Tuning a nanobody against a bacterial mercury-binding protein

The target is the periplasmic mercury ion-binding protein of bacteria.

Target sequence: MNKLLTAIAAACVFSAPAWAAEQTVTLAVPGMTCGVCPITVHKALTAVPGVEKVSVNEMKKDAVVTFDNAKTNVKTLIKATADAGYPSTVVQ

Starting nanobody, with both chains numbered sequentially: QVQLVESGGGLVQAGGSLRLSCAASGSTFSILEMGWYRQAPGKQREVVATSIIGDRTKYADSVKGRFTISRDNDKNTVDLQMNNLKPEDTADYYCRAFVRFPSGYIDEYWGQGTQVTVSS

Computed backbone of the complex, before any changes:
Amino acid sequence: MNKLLTAIAAACVFSAPAWAAEQTVTLAVPGMTCGVCPITVHKALTAVPGVEKVSVNEMKKDAVVTFDNAKTNVKTLIKATADAGYPSTVVQ
Amino acid sequence: QVQLVESGGGLVQAGGSLRLSCAASGSTFSILEMGWYRQAPGKQREVVATSIIGDRTKYADSVKGRFTISRDNDKNTVDLQMNNLKPEDTADYYCRAFVRFPSGYIDEYWGQGTQVTVSS
């Protein structure tokens, strides 16, 4: 019964999981048909509190969003793009 | 792998002028939008001026007629000419760009900021 465990625990520091609250989702945004449409979608998603990174692909017509799932969720992200005029759906 | 570097900030008397510059560098890319934002102490960051390729420039109401944004697409720079400066223009000024890569991705980048102080 050693306190070795202690050491361990420290090692299990993969408290790394602390950032495990981050989640990434891909949204299909088929309405991005103009040259500036991707910017509008990008801005709409970035404005949602809890969104940490947005990457929009104009050729694939999708947006990859990394967010803090304690602050927001996929339904909120979909609403943000819809409110900007660009309805979106989750890509599985 | 795009870096934005601002320059041109400093201390200036009310009524004076400053010209801010922002240069984008990095891997092969094209810029869809560049703009200037500012944040005064204790306030939220706000848009000052934006320039979108193929579209009109836009300005915050508080700076219209005093500030002018201009782009040089060959150099990947955006400048903000600030005239008739007022103490309320005192803030950290940030450059922002939306960049398109050959893969079709469009990403956002921010500079580290440059301080503008307008004394009365």
């Amino acid at each position: 019964m050693n306190k070795l465990l202690t050491a361990i625990a420290a090692a299990c520091v993969f408290s790394a999981p602390a950032w495990a609250a981050e989640q990434t989702v891909t949204l299909a945004v088929p309405g991005m048909t103009c040259g500036v449409c991707p910017i509008t979608v990008h801005k709409a998603l970035t404005a949602v509190p809890g969104v940490e990174k947005v990457s929009v692909n104009e050729m694939k017509k999708d947006a990859v969003v990394t967010f803090d799932n304690a602050k927001t969720n996929v339904k909120t992200l979909i609403k943000a793009t819809a409110d900007a005029g660009y309805p979106s759906t989750v890509v599985q | 792998q795009v870096q934005l570097v601002e320059s041109g900030g400093g201390l200036v008397q009310a009524g004076g002028s400053l010209r801010l510059s922002c240069a984008a560098s990095g891997s092969t890319f094209s810029i869809l939008e560049m703009g200037w934002y500012r944040q005064a102490p204790g306030k939220q960051r706000e848009v000052v001026a934006t320039s979108i390729i193929g579209d009109r420039t836009k300005y915050a109401d508080s700076v219209k007629g005093r500030f002018t944004i201009s782009r040089d697409n060959d150099k990947n720079t955006v400048d903000l000419q600030m005239n008739n400066l007022k103490p309320e223009d005192t803030a950290d000024y940030y450059c922002r760009a939306f960049v398109r890569f050959p893969s079709g991705y469009i990403d956002e980048y921010w500079g580290q900021g440059t301080q503008v102080t307008v004394s009365s």

All structures and binding effects described here are computed, not measured.

1. What happens when the nanobody's CDR3 loop receives Tyr105Lys, Asp107Thr and Glu108Lys? The original residues respectively lie against target Asn57, hydrogen-bond to target Ser55 and rest on target His42. Result: The mutant is predicted to impair binding severely, and no reliable complex emerges. Losing two acids and adding two lysines may make the loop too positive for a surface bearing Lys43 and Lys53.

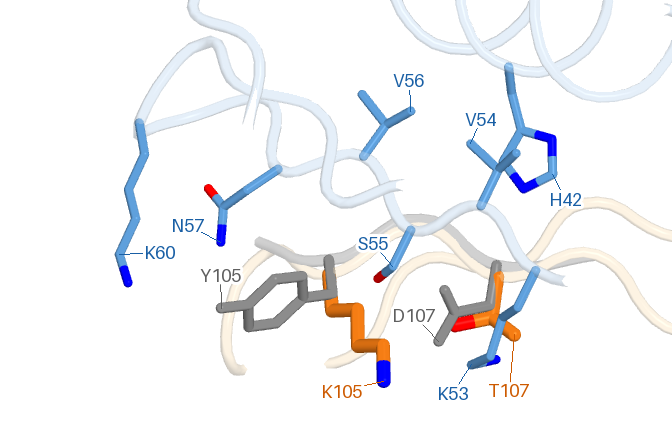
Tyr105Lys and Asp107Thr overlaid on the baseline pose near target His42, Ser55 and Asn57, with old side chains gray, new ones orange and target residues blue. Here and below, any dashes link polar atoms that lie close in one sampled model; the text goes by what most predictions agree on, which may be fewer bonds.

2. How do Glu33Tyr, Phe98Ser and Pro102Leu fare together? Glu33, in CDR1, touches target Ile39 and forms a salt bridge with Lys43. Phe98 covers the target's helical residues Ile39, His42 and Lys43, while Pro102 grazes target Met59. Result: This combination underperforms badly in silico and has no dependable pose. Removing both a charge pair and a large ring probably undermines the hold on the helix.

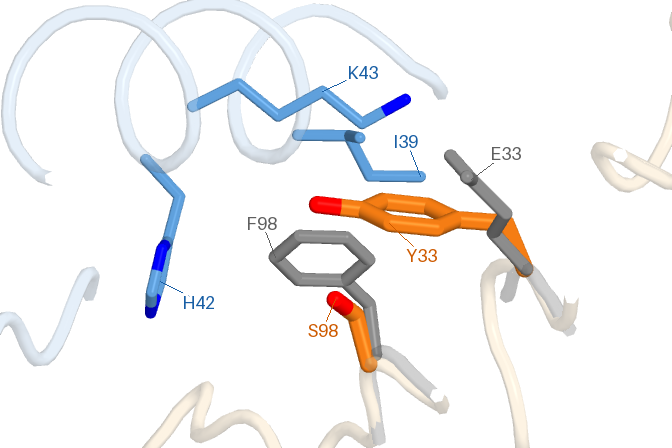
Phe98Ser and Glu33Tyr overlaid on the baseline pose beside target Ile39, His42 and Lys43.

3. What does Ser103Asp do alone? This CDR3 serine makes a backbone hydrogen bond to target Asn57. Result: The mutation is predicted to improve binding and joins the baseline. Asp103 keeps that bond, and binder Tyr105 gains one to target Lys60. The acid may suit the nearby lysine or steady the loop, though it forms no salt bridge with the target.

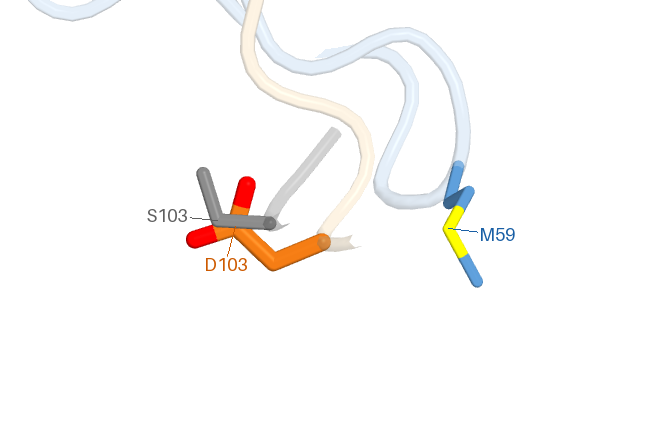
Ser103Asp beside target Met59.

4. What follows from Phe98Tyr and Ile106Leu, together with the reversion Asp103Ser? Phe98 sits on the target helix and Asp103 bonds to target Asn57. Ile106 nestles against target Pro38 and Glu58 and pairs its backbone with Val56. Result: The mutant falls far below the baseline in silico, with no trustworthy placement. Undoing the previous gain probably contributes, and the two conservative swaps may disturb closely fitted surfaces.

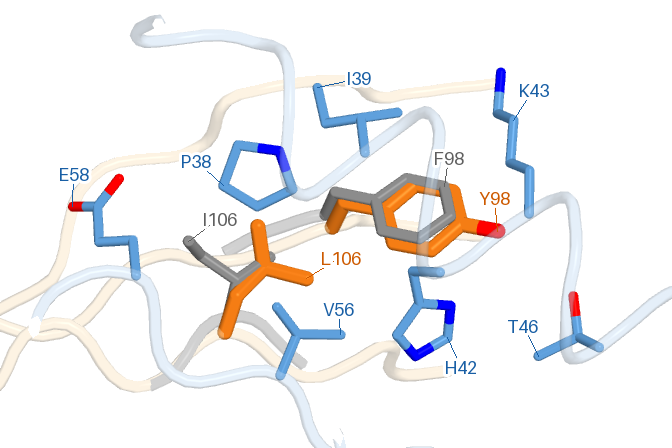
Ile106Leu and Phe98Tyr among target Pro38, Ile39, His42, Lys43 and Glu58.

5. What about Ile106Leu by itself, at the position touching target Pro38, Glu58 and Val56? Result: It is predicted to impair binding, so isoleucine stays. Leucine preserves the Val56 backbone bond and the Pro38 contact but trades Glu58 for His42. Isoleucine branches closer to the backbone, which may fit this spot better and favor an extended strand.

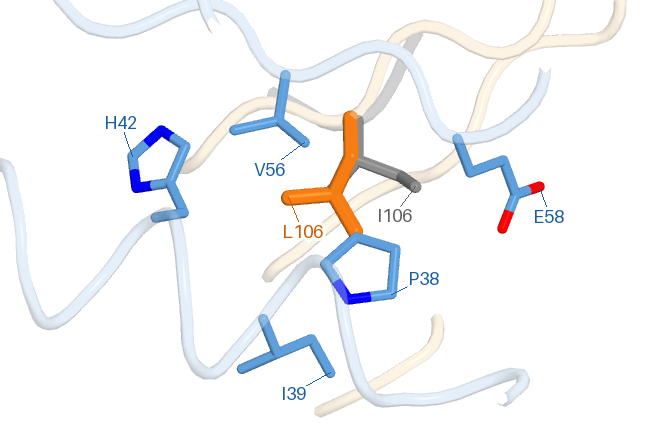
Ile106Leu among target Pro38, His42, Val56 and Glu58.

6. How does the interface respond to Tyr105Thr? The tyrosine leans on target Asn57 and hydrogen-bonds to Lys60. Result: Threonine outperforms it in silico and is carried forward. It gives up both interactions and instead hydrogen-bonds to Asn57. Threonine's preference for extended backbones may help this stretch lie along the target's strand.

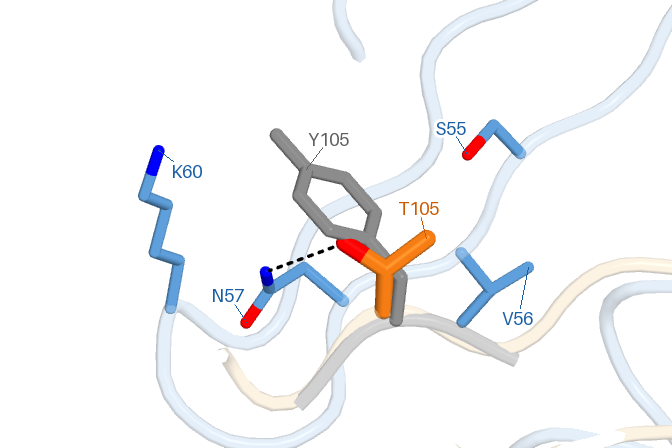
Tyr105Thr near target Ser55, Val56, Asn57 and Lys60.

7. What is the effect of Arg96Phe, Gly104Ile and Asp107Tyr? Arg96, in CDR3, lies near the like-charged target Lys43. Gly104 shares a backbone hydrogen bond with target Glu58, and Asp107 bonds to target Ser55. Result: The trio is predicted to impair binding greatly, leaving no credible docked structure. Any relief of charge repulsion is perhaps outweighed by three bulky, water-avoiding groups at polar sites.

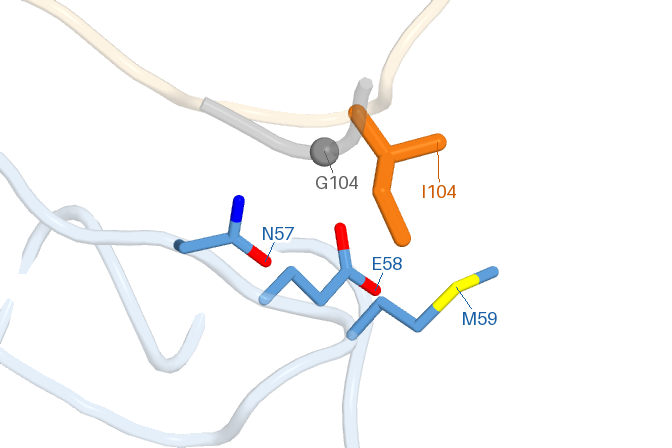
Gly104Ile beside target Asn57, Glu58 and Met59.

8. Does Arg56Thr matter? The binder's Arg56, in CDR2, has no lasting contact with the target. Result: Predicted binding is essentially unchanged, and the baseline keeps arginine. The threonine also stays clear of the target. Binder Thr105 loses its bond to target Asn57, suggesting that this bond contributes little.

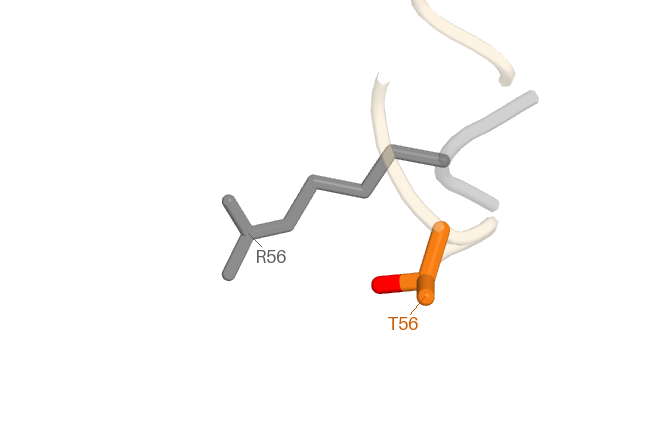
Arg56Thr, with no target residue near enough to draw.

9. What comes of Thr28Ser, Gly104His and Glu108Ser? Thr28, in CDR1, makes no persistent target contact, Gly104 offers only its backbone to target Glu58, and Glu108 rests on target His42. Result: The mutant outperforms the baseline in silico, and all three mutations are kept. His104 retains the backbone bond, adds another hydrogen bond to Glu58, and lies against Glu58 and Met59. Ser108 makes a backbone bond to His42, while Ser28 stays out of contact. Binder Arg96 now bonds to target Thr46, and Thr105 loses its Asn57 bond. The histidine's added reach is a plausible contributor, but no mutation is isolated.

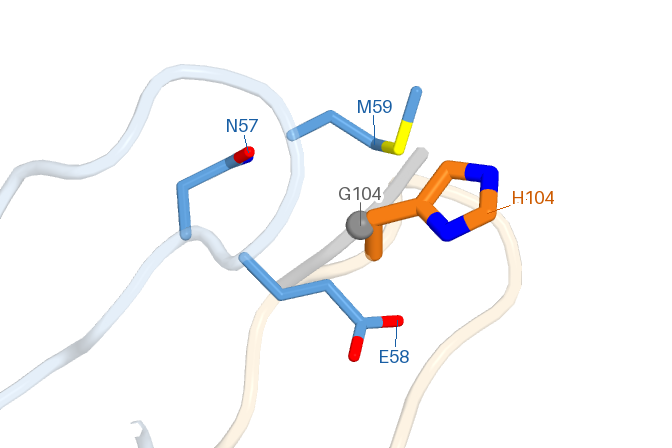
Gly104His beside target Asn57, Glu58 and Met59.

10. Where do Arg96Leu, Phe98Tyr and Asp103Trp lead? These positions hold the bond to target Thr46, the cover over target Ile39, His42 and Lys43, and the backbone bond to target Asn57. Result: The design underperforms by a wide margin in silico. Leu96 loses touch with the target, Tyr98 leaves Ile39, and Trp103 only brushes Asn57. Target Glu58 also loses its extra bond to His104 and its contact with Ile106, so the loop probably loosens at several points.

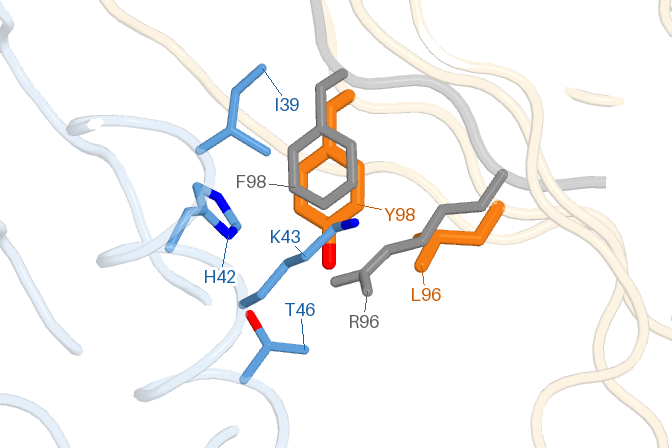
Phe98Tyr and Arg96Leu near target Ile39, His42, Lys43 and Thr46.

11. How do Arg96Leu, Phe98Met and His104Phe compare with the baseline? Arg96 bonds to target Thr46, Phe98 covers the helix, and His104 bonds to target Glu58 while touching Met59. Result: A large impairment of binding is predicted. Met98 reaches the same three helical residues, and Phe104 keeps the packing and backbone bond. However, the Thr46 bond and the extra Glu58 bond vanish, suggesting that nonpolar bulk cannot replace these polar links.

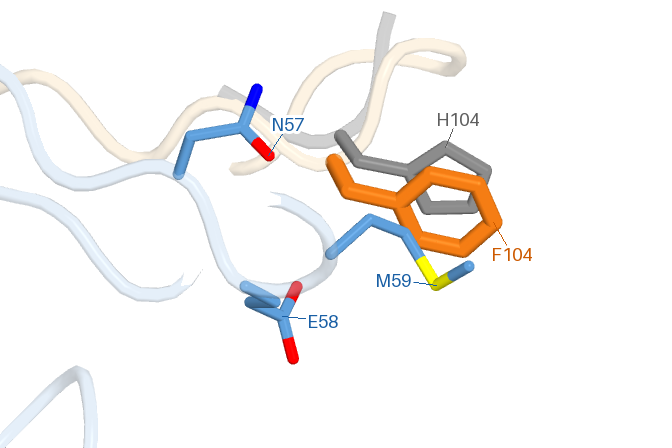
His104Phe beside target Asn57, Glu58 and Met59.

12. What do Leu32His, Phe98Tyr and Thr105Gln bring? Leu32, in CDR1, joins Phe98 on target Ile39, while Thr105 skims target Ser55, Val56 and Asn57. Result: In silico, the mutant underperforms heavily. His32 and Tyr98 keep their predecessors' partners, and Gln105 bonds to Ser55 and Asn57 and rests against the latter. Yet Arg96 loses its Thr46 bond and His104 its extra Glu58 bond. Those losses, or greater polarity around the oily Ile39, may outweigh the gains.

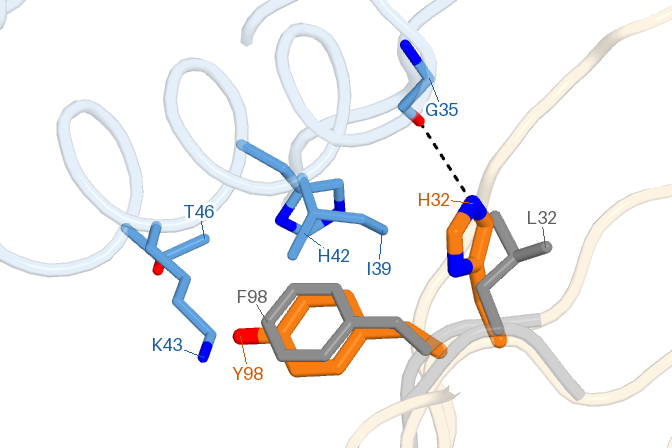
Phe98Tyr and Leu32His near target Ile39, His42 and Lys43.

13. What changes with Ile52Leu, His104Thr and Ser108Thr? Ile52, in CDR2, contacts target Val36, His104 engages target Glu58 and Met59, and Ser108 has a backbone bond to target His42. Result: The set is predicted to impair binding sharply. Thr104 keeps its packing and backbone bond, exchanging the extra Glu58 bond for bonds to Asn57 and the Met59 backbone. Thr105 bonds to Asn57 again. But Leu52 only grazes Val36 and Ile39, Thr108 touches His42 without bonding, and Ile106 leaves Glu58. Additional hydrogen bonds apparently cannot offset a looser fit.

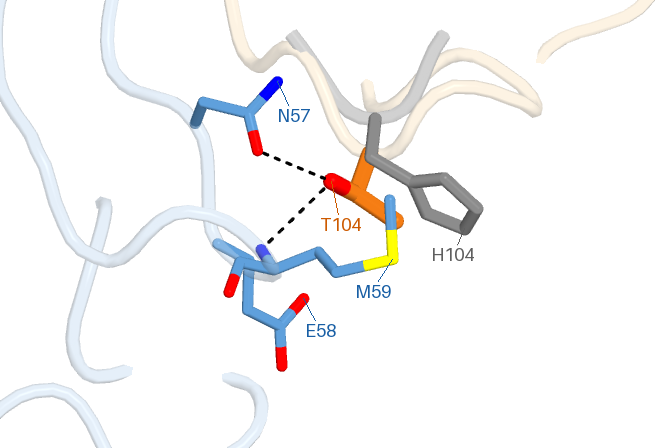
His104Thr beside target Asn57, Glu58 and Met59.

14. What does Arg96Gln alone reveal about the residue bonded to target Thr46? Result: Glutamine underperforms arginine in silico. It makes no stable target contact, and binder Ser108 loses its backbone bond to target His42. Glutamine can donate hydrogen bonds but is probably too short here, as leucine also appears to be.

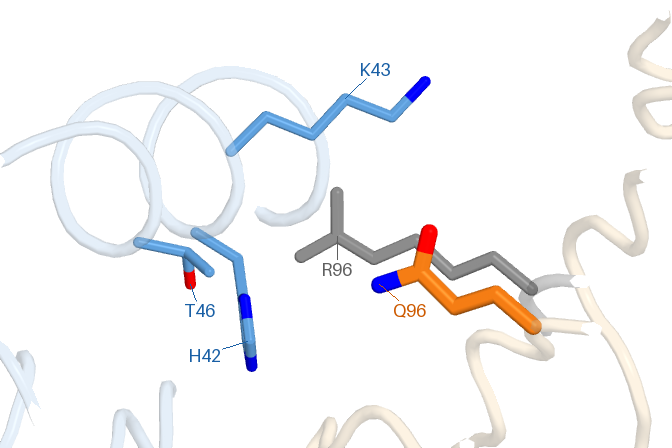
Arg96Gln near target His42, Lys43 and Thr46.

15. What if Phe98Asp places an acid where the ring covers target Ile39, His42 and Lys43? Result: This single mutation is predicted to impair binding drastically, and the complex cannot be modelled with confidence. Although Lys43 offers an opposite charge, aspartate likely sacrifices too much nonpolar surface and is costly to shield from water.

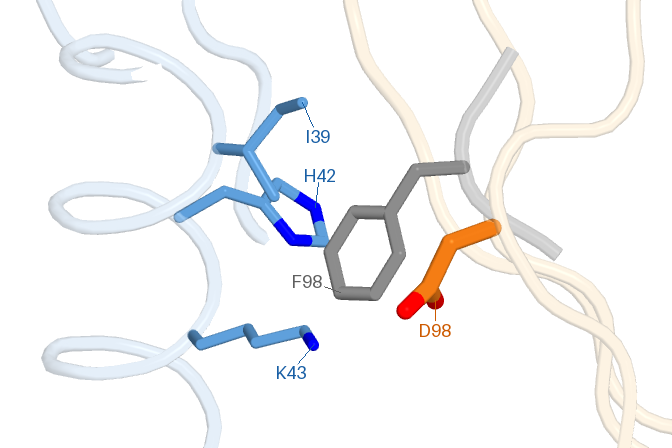
Phe98Asp beside target Ile39, His42 and Lys43.

16. How do Phe98Leu, Thr105His and Asp107Val perform? Phe98 rests on the target helix, Thr105 lightly touches the target strand, and Asp107 bonds to target Ser55. Result: They underperform greatly in silico, yielding no convincing pose. Leucine offers less surface than the ring, and valine's side chain cannot hydrogen-bond, so both sites may suffer.

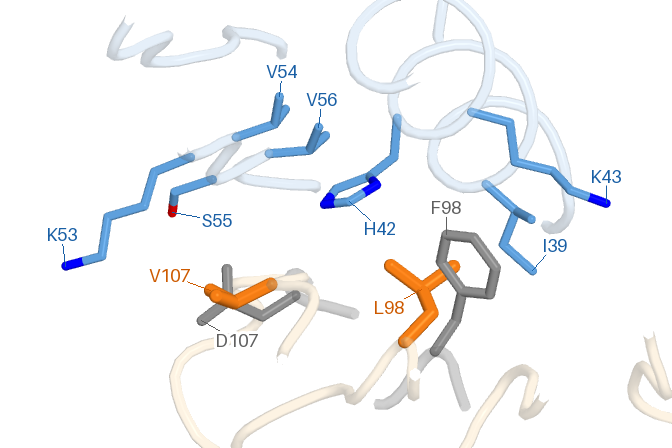
Phe98Leu and Asp107Val near target Ile39, His42, Lys43 and Ser55.

The best design is mutant 9, carrying Thr28Ser, Ser103Asp, Gly104His, Tyr105Thr and Glu108Ser. It far outperforms the starting nanobody in silico, although confidence in its predicted interface is moderate.

Final sequence: QVQLVESGGGLVQAGGSLRLSCAASGSSFSILEMGWYRQAPGKQREVVATSIIGDRTKYADSVKGRFTISRDNDKNTVDLQMNNLKPEDTADYYCRAFVRFPDHTIDSYWGQGTQVTVSS

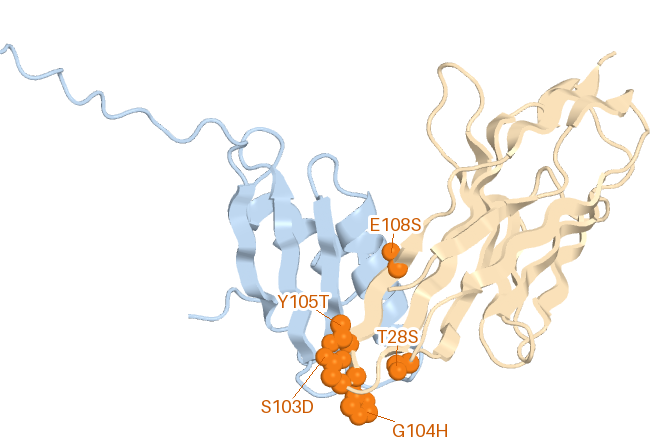
The final complex, with the target pale blue, the binder pale orange and side chains that differ from the start as orange spheres.

On the target's helical face, the predictions favor Phe98 across Ile39, His42 and Lys43, with nonpolar Leu32 and Ile52 on Ile39 and Val36. Polar partners border this patch: Glu33 pairs with Lys43, the long Arg96 reaches Thr46, and the small Ser108 makes a backbone bond to His42.

Along the target's strand and adjoining loop, they favor backbone bonds from binder positions 103, 104 and 106 to Asn57, Glu58 and Val56. The preferred side chains are an acid at 103, histidine at 104, a compact threonine at 105 and isoleucine at 106, supported by Asp107 bonding to Ser55 and Arg100 forming a salt bridge with Glu58.

The predictions argue against shortening Arg96, reshaping Ile106 or replacing Phe98, though only aspartate is tested alone at 98. Combinations that remove Asp107 or load the loop with lysines or oily bulk also fare poorly. Close fit and well-placed hydrogen bonds appear to matter more than simply adding contacts.